User: An arginine on a target loop sits among the acidic and aromatic side chains of an antibody Fv. The target is a bacterial Sel1 repeat family protein, possibly a single domain.

Target sequence: MNNYTKTLADGLSAYEQRNYKQAAEIWAVLANQGDAEAQFSLGVMFKNGIGVPQNDTEAMGWLRKSADQNHEHAKLIVDVIDRESEDNVPVPPQS

Starting Fv: VH: EVQLVQSGAEVKKPGASVKVSCKASGYLYSDPIIYWVRQAPGQGLEWIGEIILLNNKKNFNEKFKSRATLTVDTSTSTAYLELSSLRSEDTAVYYCARDGDVQYWGQGTLVTVSS VL: DIQMTQSPSSLSASVGDRVTITCKASQNNVYGFAWFQQKPGKAPKGLIYSADTLQSGVPSRFSGSGSGTDFTLTISSLQPEDFATYYCQQYEDFLYTFGQGTKVEIK

In silico complex, binder last:
Amino acid sequence: MNNYTKTLADGLSAYEQRNYKQAAEIWAVLANQGDAEAQFSLGVMFKNGIGVPQNDTEAMGWLRKSADQNHEHAKLIVDVIDRESEDNVPVPPQS
Amino acid sequence: EVQLVQSGAEVKKPGASVKVSCKASGYLYSDPIIYWVRQAPGQGLEWIGEIILLNNKKNFNEKFKSRATLTVDTSTSTAYLELSSLRSEDTAVYYCARDGDVQYWGQGTLVTVSS
Amino acid sequence: DIQMTQSPSSLSASVGDRVTITCKASQNNVYGFAWFQQKPGKAPKGLIYSADTLQSGVPSRFSGSGSGTDFTLTISSLQPEDFATYYCQQYEDFLYTFGQGTKVEIK
Repeated sequence: MNNYTKTLADGLSAYEQRNYKQAAEIWAVLANQGDAEAQFSLGVMFKNGIGVPQNDTEAMGWLRKSADQNHEHAKLIVDVIDRESEDNVPVPPQS
Repeated sequence: EVQLVQSGAEVKKPGASVKVSCKASGYLYSDPIIYWVRQAPGQGLEWIGEIILLNNKKNFNEKFKSRATLTVDTSTSTAYLELSSLRSEDTAVYYCARDGDVQYWGQGTLVTVSS
Repeated sequence: DIQMTQSPSSLSASVGDRVTITCKASQNNVYGFAWFQQKPGKAPKGLIYSADTLQSGVPSRFSGSGSGTDFTLTISSLQPEDFATYYCQQYEDFLYTFGQGTKVEIK
């Protein structure tokens, strides 16, 4: 028997109903338990400031954990964000 | 700050299709809910449909379900609405919006359908 | 299908007036009820979400109330920048539905 009272689907249902704070709370529990899908979802919520205060550091932390577990969408998003960071690195003075 | 920038105005003939783009700037389209609304001249707002990026789930107003296609290219942070089999009553300003605690709206795209 | 009926469809008011706009839904609503403001030539702007929660940056003279099928937007003291069209929106059963709008005009 599962000891948890909430599932991924419960978080998604709250999210679809626009109860973003509850969705983030549900997914945070599952993300801390290692669930890659919950880590992805929570990371995106922090990235966009939906249901939680916007926070790039928290977002990347969760997204990288999800990507490290081969979550395909998380890998794509981390790759895009990493490429944007490289493109914005200041070019050292020349000559 | 999030800003949604839509493609320019379109003029189409009846029976054609139109594809309106909606690009986010300032943030990636990572997992918001994107929805589309239109407003005919002098009329109110009419919801077309939405895409929930988290699970790629799409929901439509039944009026548009057979003619509307919603897509997102996450690599360019661009959402698309394609509406086919255009009629003169499809003439409207089309808006994209990002749902959330704070909602962000695009500037609108005028689509004119005339013979 | 959920249908939203706004009342009134238009009203004339003076700066400083208290303005009340109502929406009646055809079905009960638990979440996703919102109010929007739209000025001519502009995209709609969100005011209230979850029936009674003021969006960040919206003046405190705006307030929302109601539950079930009956919802109200109140502007406690109308300002010159508040002359606009106001829409209610409901989300339920994977559908957004907008009210037909209430145009608030200068008396």

How do they meet?

Expert: All structures and outcomes here are computed predictions, with nothing measured experimentally. Numbering is sequential along each chain; H: and L: mark the antibody's heavy and light chains, and target residues have no prefix. Arg18 forms salt bridges with H:Glu50 and H:Asp99 and hydrogen bonds with L:Tyr91 and L:Tyr96. H:Lys57 pairs with Glu16, and H:Leu54 lies against Trp27 and Phe40.

User: What does H:Gln103→Thr do?

Expert: It ranks higher and becomes the working design. Neither side chain at this CDR-H3 position holds a target contact. The H:Ser30 backbone gains a hydrogen bond to Asn48, so the effect may be indirect.

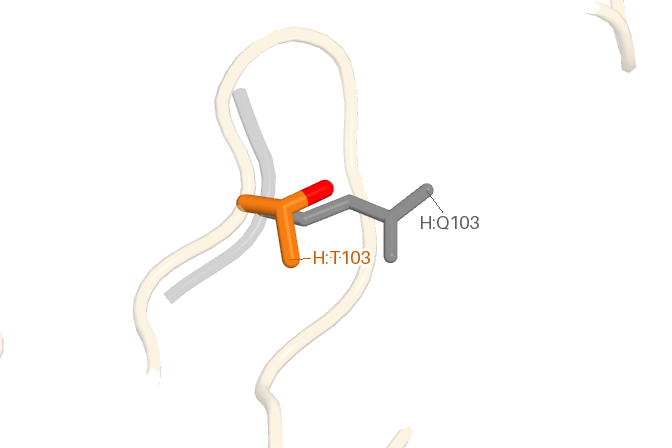
H:Gln103→Thr has no target residue near enough to draw; close-ups show old side chains in gray, new in orange and target residues in blue. In every panel, a dashed line is a polar contact in that particular model; the description keeps to bonds found in a majority of the models.

User: And H:Pro32→Thr, in CDR-H1?

Expert: The predicted effect is negative. Proline rests against Tyr15 and Ile50, whereas threonine only grazes Tyr15. H:Ser30 loses its bond to Asn48 while other contacts form, suggesting a shifted loop.

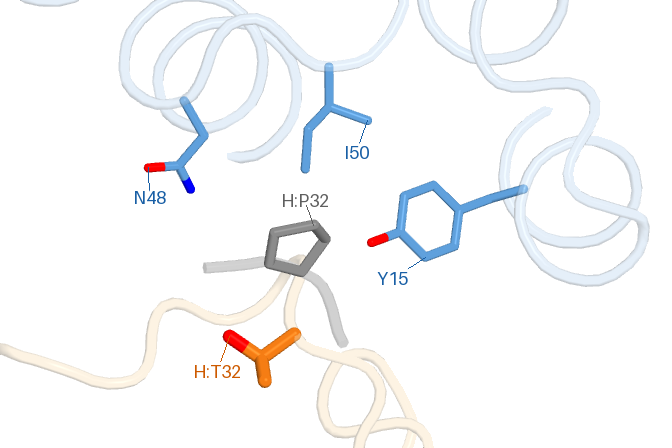
H:Pro32→Thr beside Tyr15, Asn48 and Ile50.

User: What about H:Leu28→Ile + H:Asp31→Gly + L:Thr53→Asn?

Expert: This candidate comes out ahead in the prediction and is carried forward. In CDR-H1, H:Asp31 only brushes Asn48, while glycine bonds to Tyr15 through its backbone, perhaps fitting more closely without a side chain. The other positions make no lasting contact, and no replacement can be credited alone.

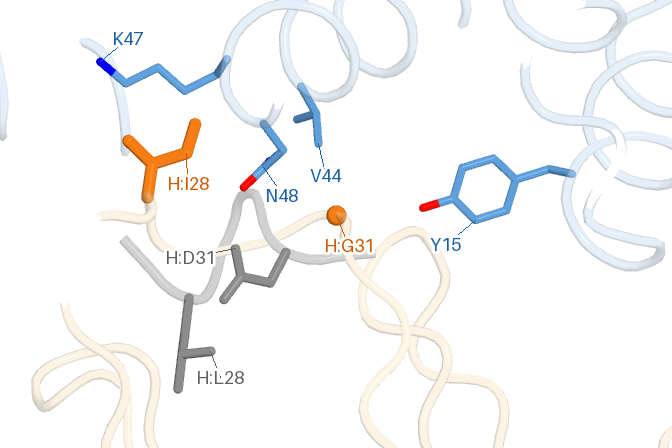
H:Asp31→Gly + H:Leu28→Ile near Tyr15, Val44 and Asn48.

User: H:Pro32→His + H:Gly100→Met + H:Asp101→Asn?

Expert: It ranks far lower. The model cannot place it reliably, so the cause is unclear. The replacements add bulk near Ile50 and neutralize the CDR-H3 aspartate that bonds to the Gly51 backbone.

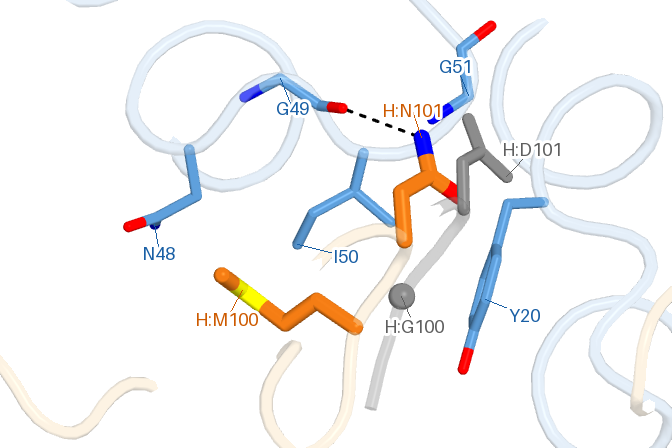
H:Asp101→Asn + H:Gly100→Met near Tyr20, Ile50 and Gly51.

User: How does H:Pro32→Ala fare?

Expert: It is predicted to be neutral and is not kept. Proline's packing, now against Asn48 and Ile50, gives way to light contact, while H:Ser30 reaches Ile77 and H:Ile33 reaches Tyr20. The ring seems dispensable, with small alanine tolerated better than branched threonine.

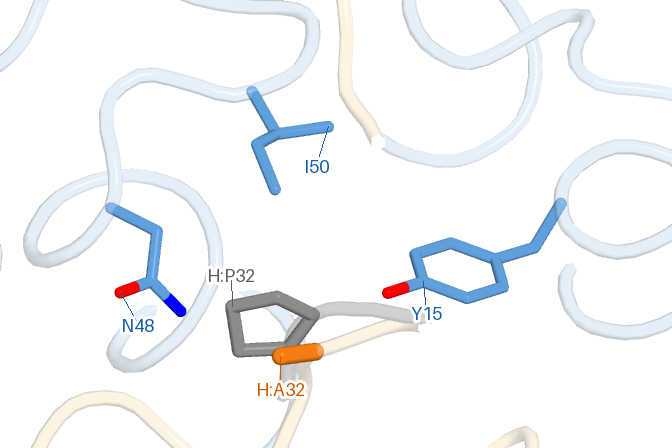
H:Pro32→Ala beside Tyr15, Asn48 and Ile50.

User: H:Asp101→Leu + L:Tyr31→Glu + L:Tyr91→Asn?

Expert: The set is computed to be strongly unfavorable. Leucine settles against Gly51, Val52 and Pro53, and the CDR-L1 glutamate bonds to Asn19, but CDR-L3 loses a ring that covers Arg18. That loss may outweigh the new contacts.

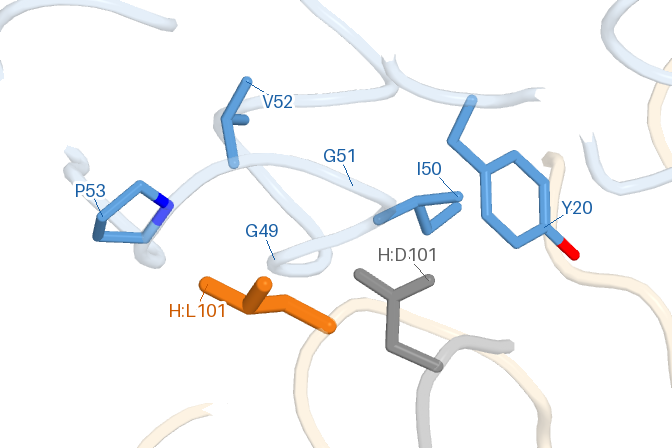
H:Asp101→Leu near Gly49, Gly51, Val52 and Pro53.

User: What follows from H:Ile28→Asp + H:Ser30→Tyr + H:Leu54→His + L:Tyr91→Gln?

Expert: The predicted effect is strongly negative. H:Tyr30 reaches Phe40 and L:Gln91 still touches Arg18, but histidine in CDR-H2 meets only Leu12, abandoning leucine's patch of Tyr15, Trp27, Phe40 and Ser41. That largely aromatic surface probably prefers a nonpolar partner.

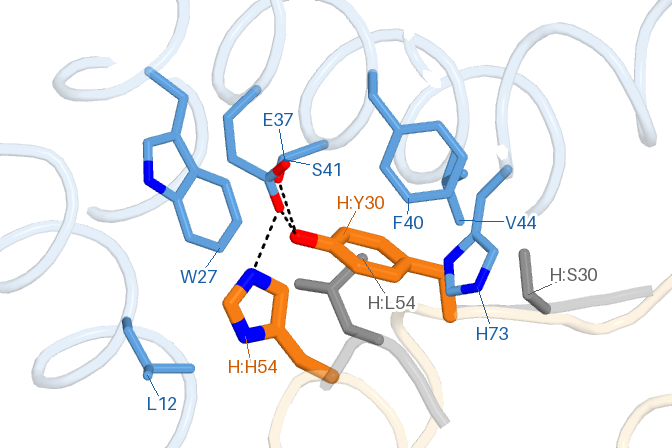
H:Leu54→His + H:Ser30→Tyr near Leu12, Trp27 and Phe40.

User: H:Gly31→Ser + H:Asn55→Ser + H:Asp99→Asn + L:Tyr96→Arg?

Expert: This candidate comes out far behind in the prediction, with no trustworthy placement. Removing an acidic partner of Arg18 and adding a positive charge where a tyrosine holds it could both hurt.

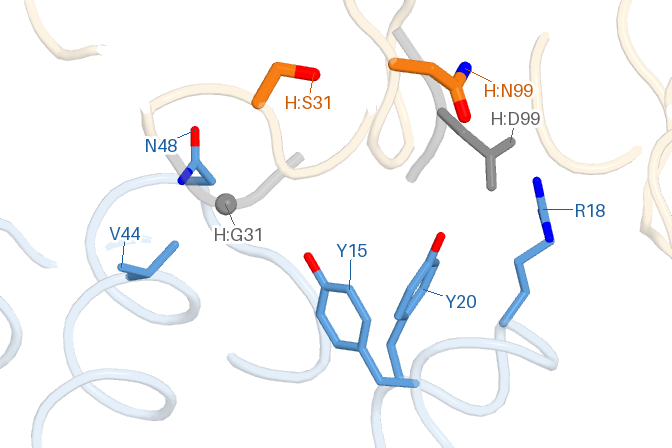
H:Asp99→Asn + H:Gly31→Ser near Tyr15, Arg18 and Tyr20.

User: And H:Gly31→Ile + H:Lys57→Tyr + H:Gly100→Tyr + L:Tyr31→Gln?

Expert: It is predicted to be strongly deleterious. Its position on the target is uncertain, but crowding where the glycines sit and losing the lysine that pairs with Glu16 are plausible causes.

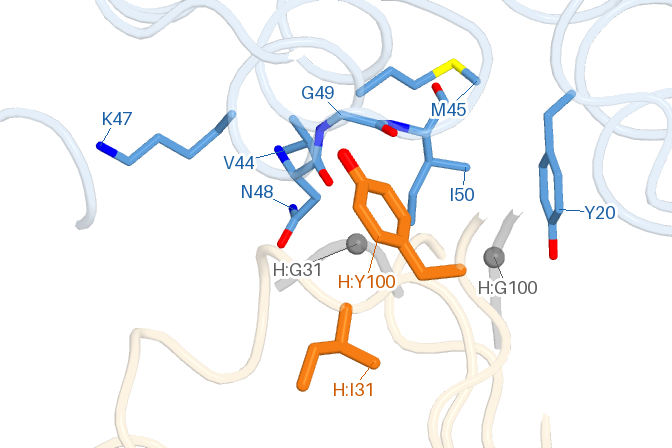
H:Gly100→Tyr + H:Gly31→Ile, laid onto the earlier design's pose, near Tyr20, Val44 and Ile50.

User: What about H:Tyr29→Phe + H:Ser30→Ile + H:Pro32→Ala + L:Leu95→Arg?

Expert: It ranks far higher and becomes the working design. H:Ile30 trades serine's hydrogen bonds to Asn48 and His73 for packing against Phe40 and His73. H:Ile28 now meets Val44 and Ile77 and bonds to Asn48 through its backbone. H:Ala32 touches lightly, and H:Phe29 and L:Arg95 hold no contact. Better nonpolar coverage of the helices may explain the gain, though the replacements act together.

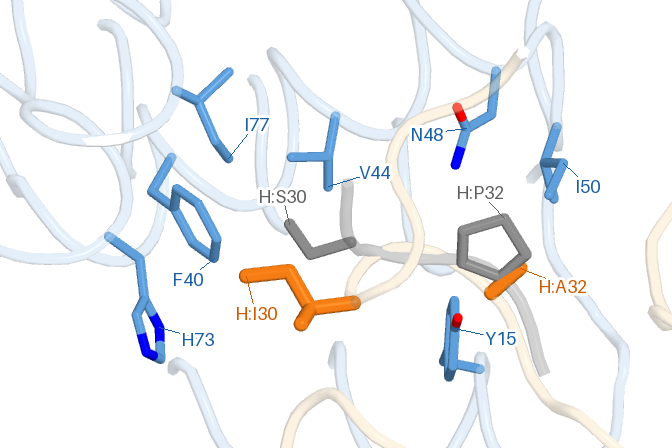
H:Ser30→Ile + H:Pro32→Ala near Phe40, Asn48 and His73.

User: What does H:Gly31→Arg do?

Expert: It is computed to be unfavorable. Arginine gains a salt bridge to Glu37 and touches Phe40, but glycine's backbone bond to Asn48 disappears, as does H:Ile28's packing on Val44 and Lys47. The side chain appears to unsettle the loop.

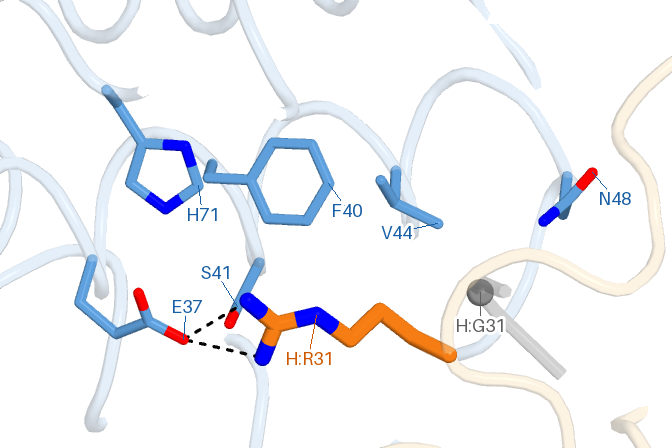
H:Gly31→Arg near Glu37, Phe40 and Asn48.

User: H:Gly31→Ser + L:Tyr31→Thr + L:Gly32→Asp?

Expert: This ranks lower. Serine touches Val44 but drops the backbone bond to Asn48. In CDR-L1, aspartate meets Arg18 without a salt bridge, threonine contacts Gln17 instead of Asn19, and L:Asn29 loses its bond to Gln17. Either loop could be responsible.

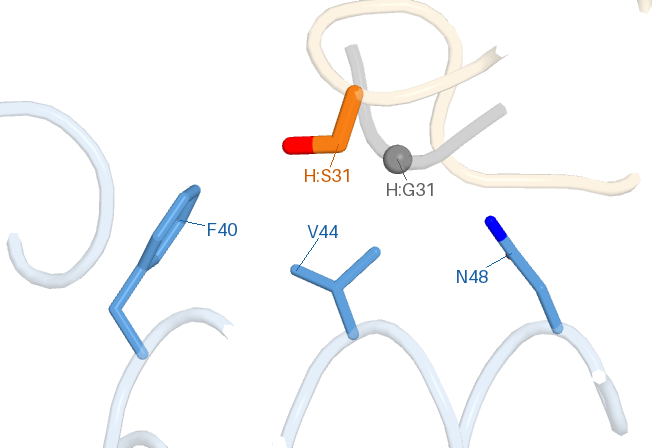
H:Gly31→Ser beside Phe40, Val44 and Asn48.

User: And H:Gly31→Thr + L:Tyr31→Phe + L:Tyr91→Glu?

Expert: The prediction puts it far behind. Phenylalanine preserves the Asn19 packing, but threonine loses the Asn48 bond, and glutamate hardly reaches Arg18. An opposite charge seems a poor substitute for tyrosine's packing and hydrogen bond.

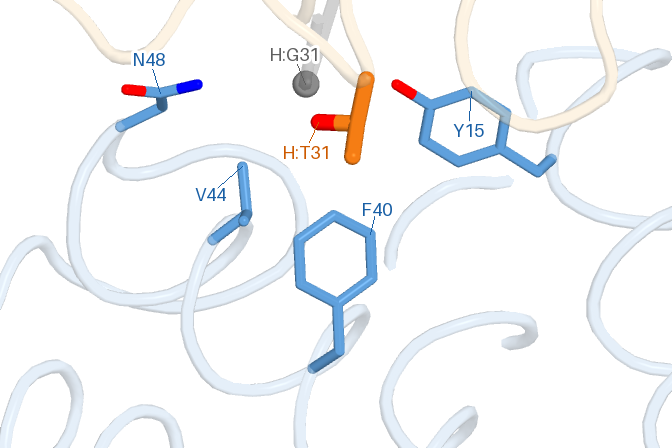
H:Gly31→Thr beside Tyr15, Phe40, Val44 and Asn48.

User: H:Ile30→Lys + H:Gly31→Phe + H:Lys57→Glu + L:Tyr31→Arg?

Expert: These are predicted to be strongly deleterious together. H:Lys30 gives up Phe40 and His73, H:Phe31 loses the Asn48 bond, and H:Glu57 turns the Glu16 salt bridge into likely repulsion. L:Arg31's new bond to Gln17 apparently cannot compensate.

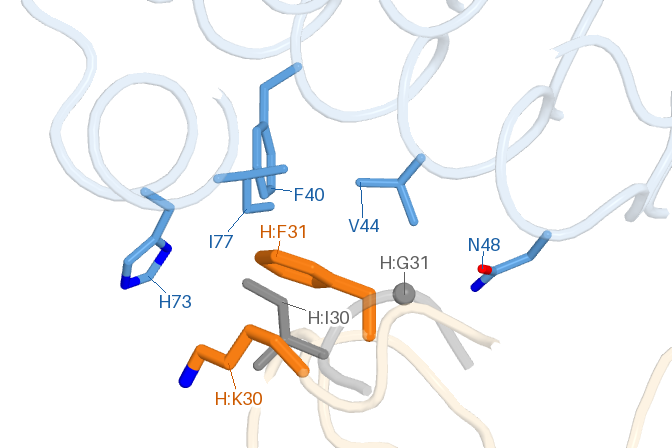
H:Gly31→Phe + H:Ile30→Lys near Phe40, Asn48 and His73.

User: How about H:Asp99→Glu + H:Gly100→Gln + L:Gly32→Asp + L:Tyr96→Arg?

Expert: The candidate ranks much lower. Glutamate keeps the bonds to Arg18 and Tyr20, and glutamine meets Ile50, but L:Arg96 puts a like charge beside Arg18. CDR-H1 also loses contacts with Val44 and Asn48, so repulsion may be only part of the cause.

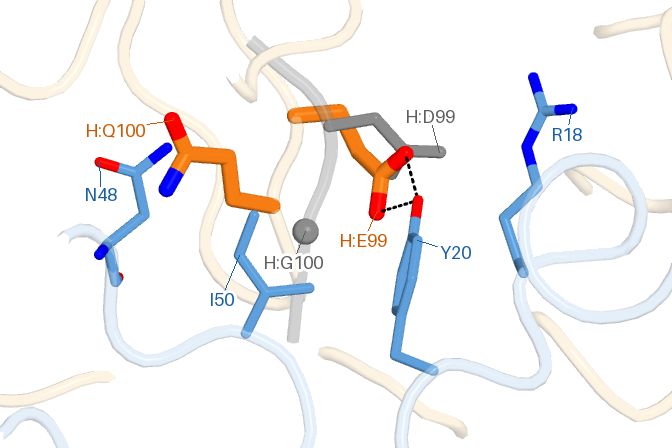
H:Asp99→Glu + H:Gly100→Gln near Arg18, Tyr20 and Ile50.

User: And L:Tyr96→Val?

Expert: The predicted effect is neutral, and tyrosine stays. Valine scarcely touches Arg18, and both tyrosine hydrogen bonds to it vanish, while H:Asp99 gains packing there. Those bonds seem dispensable with the salt bridges in place.

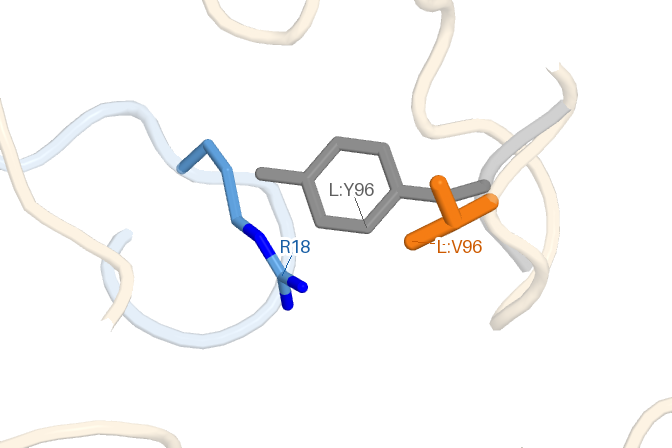
L:Tyr96→Val beside Arg18.

User: What does H:Gly31→Asp do?

Expert: It is computed to be strongly unfavorable. Aspartate keeps the Tyr15 backbone bond and still bonds to Asn48, while H:Arg98 loses Ile50. The contacts hardly explain so large a drop; placing a charge against nonpolar Val44 may be costly.

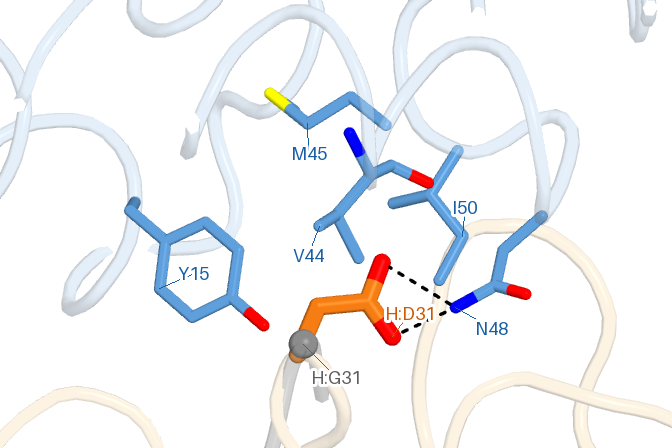
H:Gly31→Asp near Tyr15, Val44 and Asn48.

User: Which design is best overall?

Expert: The one combining H:Leu28→Ile + H:Tyr29→Phe + H:Ser30→Ile + H:Asp31→Gly + H:Pro32→Ala + H:Gln103→Thr + L:Thr53→Asn + L:Leu95→Arg. It ranks far higher than the start, with a confidently predicted interface.

Its sequence: VH: EVQLVQSGAEVKKPGASVKVSCKASGYIFIGAIIYWVRQAPGQGLEWIGEIILLNNKKNFNEKFKSRATLTVDTSTSTAYLELSSLRSEDTAVYYCARDGDVTYWGQGTLVTVSS VL: DIQMTQSPSSLSASVGDRVTITCKASQNNVYGFAWFQQKPGKAPKGLIYSADNLQSGVPSRFSGSGSGTDFTLTISSLQPEDFATYYCQQYEDFRYTFGQGTKVEIK

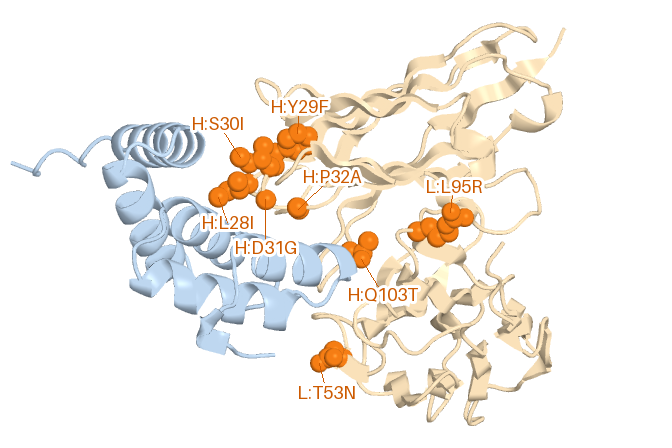
The final complex, with the target pale blue, the binder pale orange and side chains differing from the start as orange spheres.

User: What does this target want from a binder?

Expert: The predictions favor acidic partners for Arg18 at H:Glu50 and H:Asp99, an aromatic cover at L:Tyr91, and a positive H:Lys57 facing Glu16. They favor nonpolar H:Ile28, H:Ile30 and H:Leu54 against the helical surface of Tyr15, Trp27, Phe40, Val44 and Ile77. These preferences rest on modelled contacts and combined replacements.

Single replacements most clearly support H:Gly31, whose backbone bonds to Tyr15 and Asn48; arginine and aspartate both rank lower there. Alanine or proline suits the next position better than threonine, and L:Tyr96 tolerates valine. The predictions argue against side chains at H:Gly31 and, less directly, against bulk at H:Gly100 and like charges beside Arg18 or Glu16.